# Mutations in a minibinder against a *Francisella tularensis* SDR family oxidoreductase

Target sequence: AGKKIIITGLLSNMSSAYGIAKAMHREGAELAFTYVGQFKVRVEKLCAEFNPAAVLPCDVTCDKEIKVLFVELGKVWDGLDAIVHS

Starting binder sequence: QLLMLRIDLSDDDSEEERDARRDELFIFFSPLFFSNPEEAEKLYRFLKSAVRYFAKRRGNPKAARRAERQIDEVFALLQ

Computed backbone of the complex, before any changes:
Amino acid sequence: AGKKIIITGLLSNMSSAYGIAKAMHREGAELAFTYVGQFKVRVEKLCAEFNPAAVLPCDVTCDKEIKVLFVELGKVWDGLDAIVHS
Amino acid sequence: QLLMLRIDLSDDDSEEERDARRDELFIFFSPLFFSNPEEAEKLYRFLKSAVRYFAKRRGNPKAARRAERQIDEVFALLQ
């Protein structure tokens, strides 16, 4: 219901993260997704059905990518309601 | 494993709300901290960055500092 949720690590339509994304999307949440380099295309393909507000690179072990991520999210969102990590 | 954490920033400084947030943080970080402490530290930084950035955008720095203190307290207890 208008919630803004970021989902990290979605790599399969068989995952719990996919189920959460599907349920949140059905409830009207806006979703954003992150990927690590080699999984860009896979994540883009998996999340397309959710009409994501953003699909952004973010290696959670890299502080600079984390900062860049939230700068980019700030361009489309004024807040963040939840993090789902997979 | 799937981990989910709510980022709700509220002016509600009640003991009930603080306790609920602390419990959510323990549930979020405890299994990760035991299985992969390096990743737990990175998610800790991720969460703090998210709180700082979006609290500033919503103009609620008091709630942001309160949330950051709770995050720091939980992480310190798990170390």

All structures and binding outcomes described here were computed, and none was measured.

## M to F at position 4, S to I at position 49, F to L at position 54

This triple mutant was predicted to bind about as tightly as the parent sequence, which was retained. On the binder's strand, F4 added target M24 and A82 to its contact with V84. In its second helix, I49 traded target F70 for D63, I66 and K67, while the smaller L54 kept only G79 and L80. Gains and losses may have cancelled.

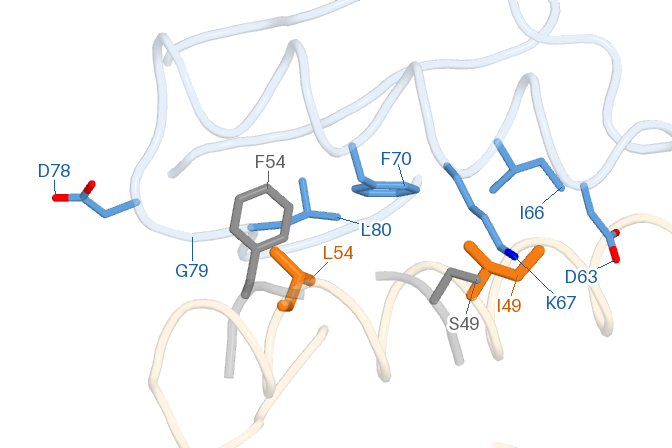
F to L at position 54 and S to I at position 49 near target F70, L80 and I66, with old side chains gray, new ones orange and target residues blue. Dashes in these pictures mark polar contacts in a single prediction; the discussion ignores those that don't recur across predictions.

## L to A at position 2, R to K at position 57

Together, these mutations yielded a tighter predicted binder, which became the parent sequence. In the N-terminal loop, A2 gave up target I20 and V84 but kept S16 and A17, adding a hydrogen bond from its backbone to S16. Binder K57 preserved arginine's hydrogen bond to the target G74 backbone and also met D78, whose charge suits lysine. Neither mutation was tested alone.

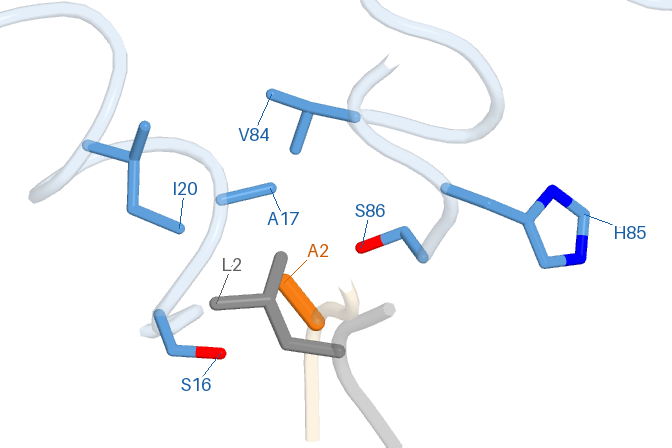
L to A at position 2, with target S16, A17, I20 and V84.

## A to N at position 2, S to V at position 49, R to N at position 58

These mutations appeared inconsequential for predicted binding and were dropped. Binder N2 lost steady contact, although neighbouring L3 picked up target S16 and I20, perhaps compensating. Binder V49 added target I66 to F70, and N58 bonded to the target D78 backbone as arginine had.

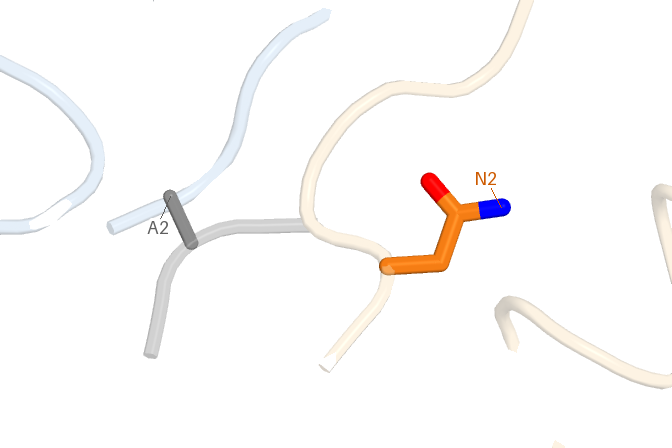
A to N at position 2, with the old binder laid onto the new pose and no target residue close enough to draw.

## L to Y at position 3

The modelled binding of this mutant paralleled that of the parent sequence, which stayed in place. Like leucine, Y3 paired with target H85 through the backbone, an interaction that needs no particular side chain. Binder A2 lost its hydrogen bond to target S16 without evident cost.

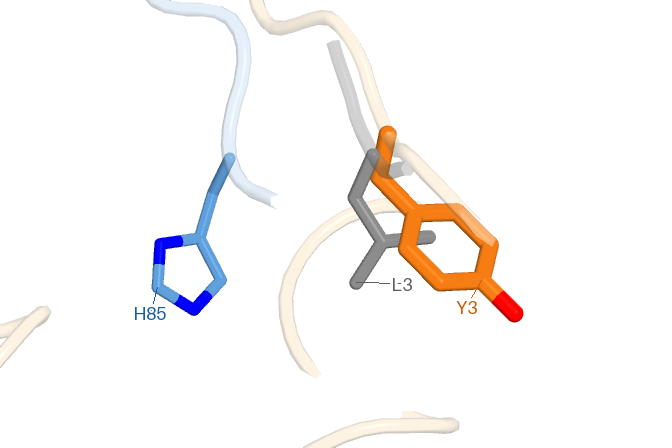
L to Y at position 3, beside target H85.

## L to Y at position 5, F to W at position 28, Y to D at position 53

When these mutations were made, predicted binding went down, and they were discarded. Binder Y5 kept the backbone bond to target I83, and W28, in the first helix, only grazed target H85. Binder Y53 had covered target F70, V71 and G74, whereas D53 reached only F70. A short, charged side chain probably suited this nonpolar surface poorly, though the other mutations may have contributed.

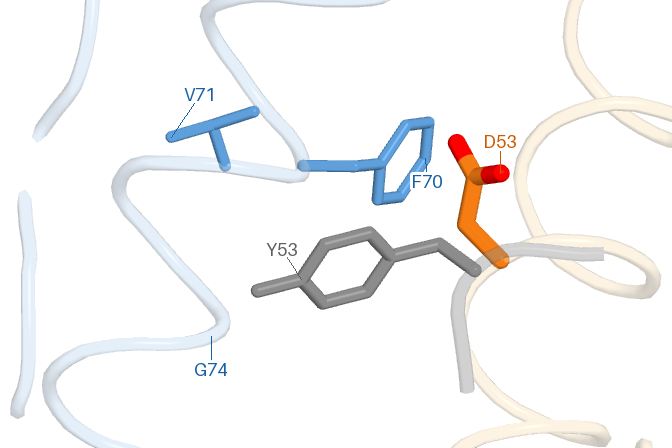
Y to D at position 53, with target F70, V71 and G74.

## Q to M at position 1, L to S at position 32

With this pair included, the binder was predicted to underperform the parent sequence, so neither was kept. Both binder positions lost their faint contacts, Q1 with target S16 and H85, and L32 with H85. The pose shifted, detaching binder A2 and bringing L25 onto target L80, D81 and A82. Serine may have removed hydrophobic support for the first helix.

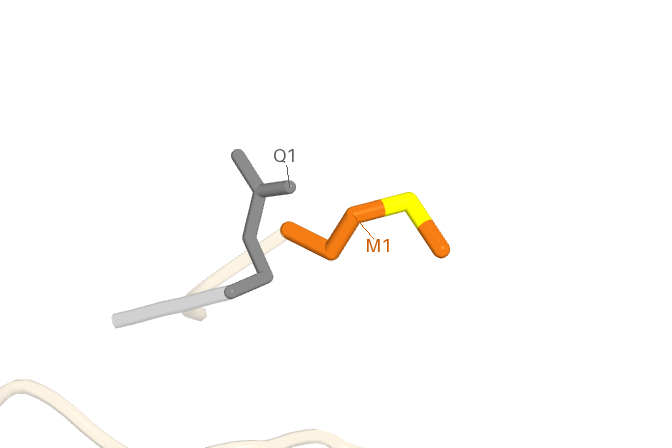
Q to M at position 1, with the old binder laid onto the new pose and no target residue within drawing range.

## L to H at position 3, I to L at position 7, Y to H at position 53

This combination gave a binder computed to be about as tight as the parent sequence, and it was not adopted. Binder H3 and L7 kept their backbone bonds to target H85 and D81, and L7 added packing against D81 and A82. Binder H53 lost target G74 but stayed on F70 and V71 and bonded to the F70 backbone, suggesting that another ring could serve there.

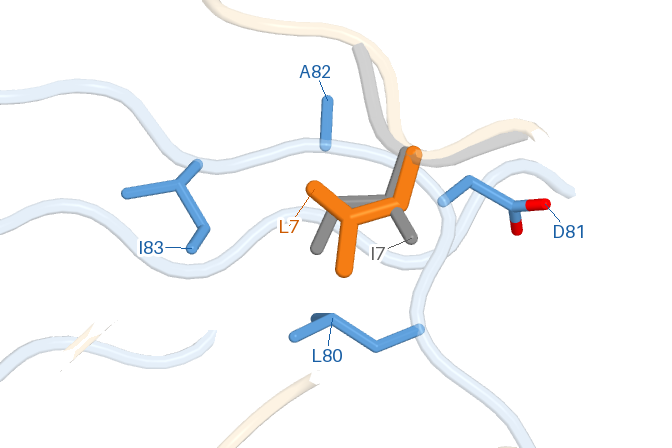
I to L at position 7, with target L80, D81, A82 and I83.

## L to M at position 43

This mutation yielded a tighter predicted binder and was carried forward. Both side chains packed against target H85 from the second helix, so the contacts did not explain the gain. Flexible, unbranched methionine may have fitted the histidine ring better.

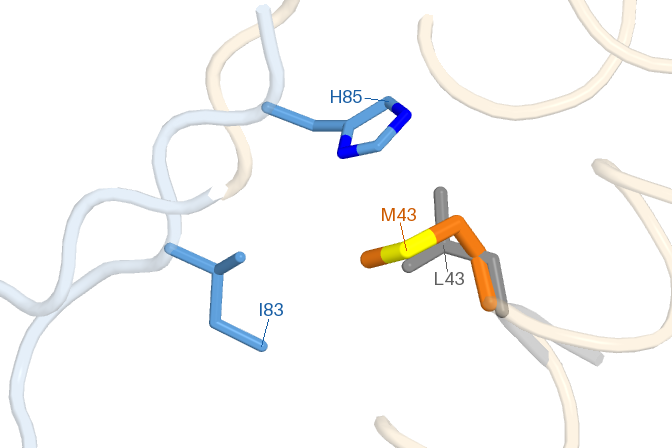
L to M at position 43, near target I83 and H85.

## L to H at position 3

On its own, this mutation appeared immaterial to predicted binding and was left out. The backbone pairing with target H85 survived, as it had with tyrosine, again implying that the side chain mattered little.

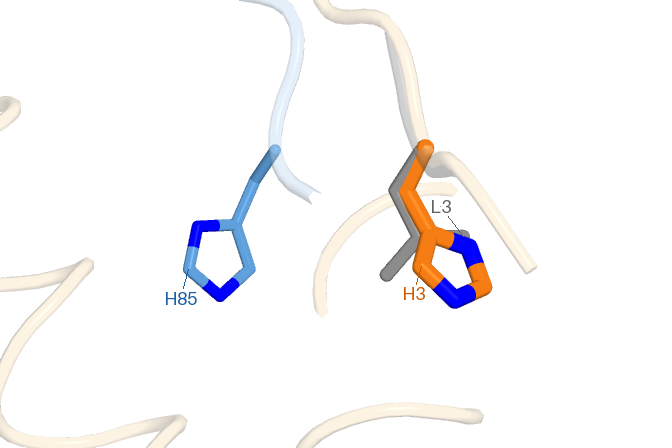
L to H at position 3, beside target H85.

## K to H at position 42

This mutant outperformed the parent sequence in modelled binding and replaced it. Like lysine, H42 packed against V60 and T61 in a target loop. With the partners unchanged, the cause was uncertain, but a compact, largely neutral ring may have suited these uncharged residues better.

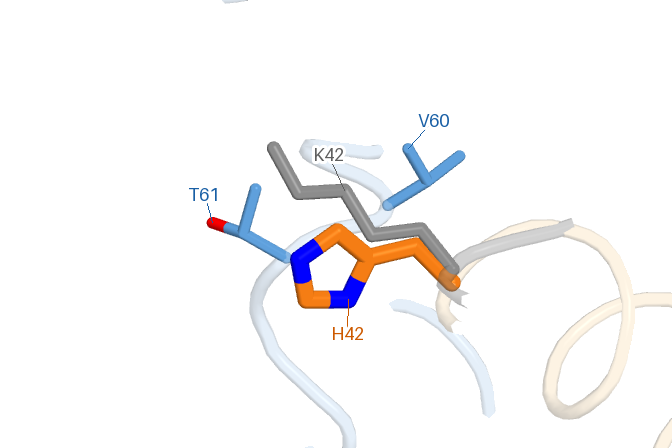
K to H at position 42, with target V60 and T61.

## I to L at position 7

When this mutation was made alone, predicted binding fell, and isoleucine was retained. In the loop after the binder's strand, L7 kept the backbone bond to target D81 and the contacts with L80 and I83, but packed on A82 instead of D81. Isoleucine's β-branched shape may have fitted better, although leucine had been tolerated earlier alongside other mutations.

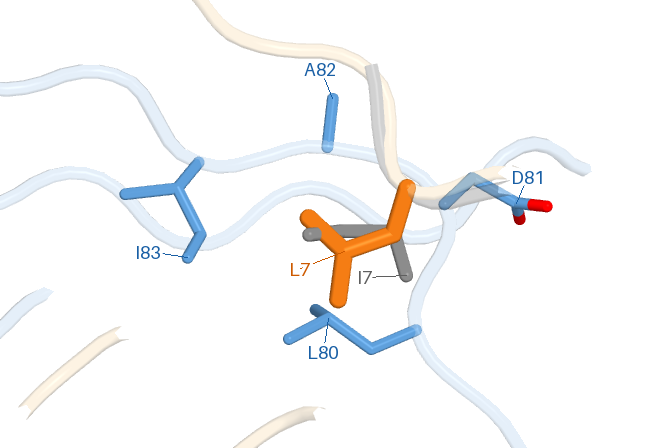
I to L at position 7, against target L80, D81, A82 and I83.

## A to K at position 2, F to H at position 54

Carrying these mutations, the binder was predicted to bind far more weakly than the parent sequence, and both were discarded. Binder K2 lost target S16 and A17. Binder H54 bonded to the target L80 backbone but abandoned F70, L73 and D78. Similar contact losses had been tolerated in the mutants containing N2 and L54, so the cause may have been the polar ring in a hydrophobic site, the new charge, or both.

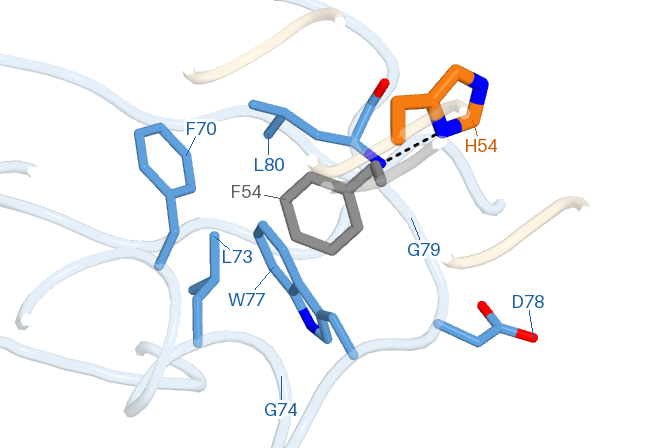
F to H at position 54, with target F70, L73, D78, G79 and L80.

## L to H at position 3, Y to F at position 53

This pair produced a binder predicted to match the parent sequence, which was kept. Binder H3 again paired with target H85, and F53 covered target F70, V71 and G74 just as tyrosine had. The hydroxyl therefore seemed dispensable.

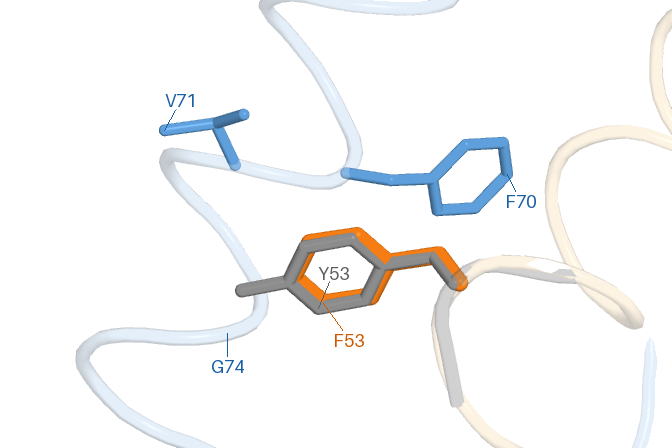
Y to F at position 53, with target F70, V71 and G74.

## L to V at position 5, I to L at position 7, L to V at position 47

Applied together, these mutations yielded a looser predicted binder and were not retained. Binder V5 and L7 preserved their contacts, including backbone bonds to target I83 and D81, while V47 packed on I83, which leucine had only brushed. The contacts offered no explanation, but L7 had already been unfavourable alone.

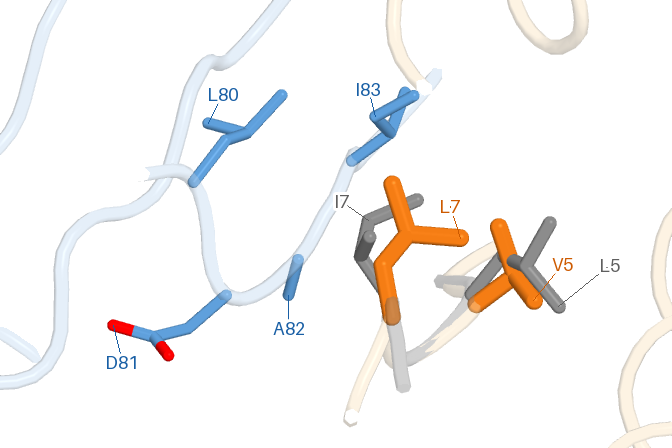
I to L at position 7 and L to V at position 5, along target L80, D81, A82 and I83.

## R to P at position 6, I to L at position 7, F to A at position 34

This set appeared detrimental to predicted binding and was dropped. Contacts were essentially unchanged: P6 grazed target D81 and A82, L7 kept its partners, and position 34 stayed off the interface. Beyond any cost of L7, proline may have strained the binder's strand, or alanine weakened its fold.

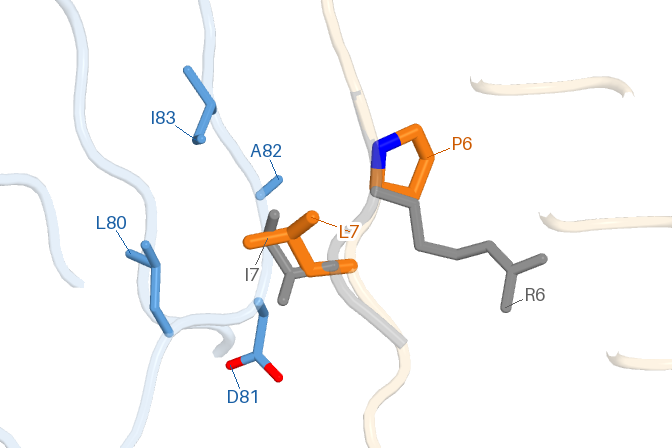
I to L at position 7 and R to P at position 6, near target L80, D81, A82 and I83.

## L to I at position 32, E to M at position 39, L to V at position 47

This mutant's computed binding surpassed that of the parent sequence, and all three mutations were kept. Binder M39 exchanged glutamate's hydrogen bond to target H85 for packing on V60 and H85. Binder I32 remained against H85, and V47 only skimmed target I83. More nonpolar cover around H85 was a plausible cause, though no mutation was isolated.

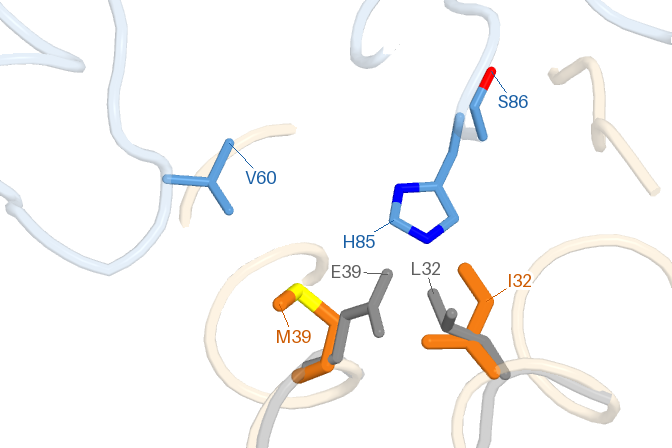
E to M at position 39 and L to I at position 32, with target V60, H85 and S86.

## What the target asks of a binder

The best design carried A2, I32, M39, H42, M43, V47 and K57. It was predicted to bind far better than the starting sequence, with a confidently modelled interface.

Final binder sequence: QALMLRIDLSDDDSEEERDARRDELFIFFSPIFFSNPEMAEHMYRFVKSAVRYFAKKRGNPKAARRAERQIDEVFALLQ

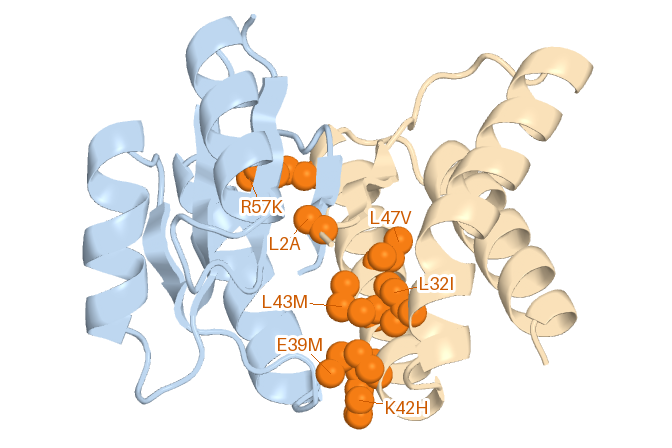
The final complex, with the target pale blue, the binder pale orange and side chains that differ from the start as orange spheres.

The predictions favoured a binder whose positions 3, 5 and 7 paired through the backbone with target H85, I83 and D81, with a tolerant position 3 and isoleucine at 7. Around target V60, T61 and H85, they favoured histidine at 42, methionine at 43 and, as a group, nonpolar residues at 32, 39 and 47. Binder F46, never mutated, sat centrally against target V60, I66, L69, F70 and I83. The surface from target F70 to L80 was best served by a ring at 53 and a hydrophobic side chain at 54, while A2 and K57 were favoured jointly at the edges.

The predictions argued against leucine at 7 and, less certainly because they came with other mutations, against lysine at 2, proline at 6, serine at 32, aspartate at 53 and histidine at 54.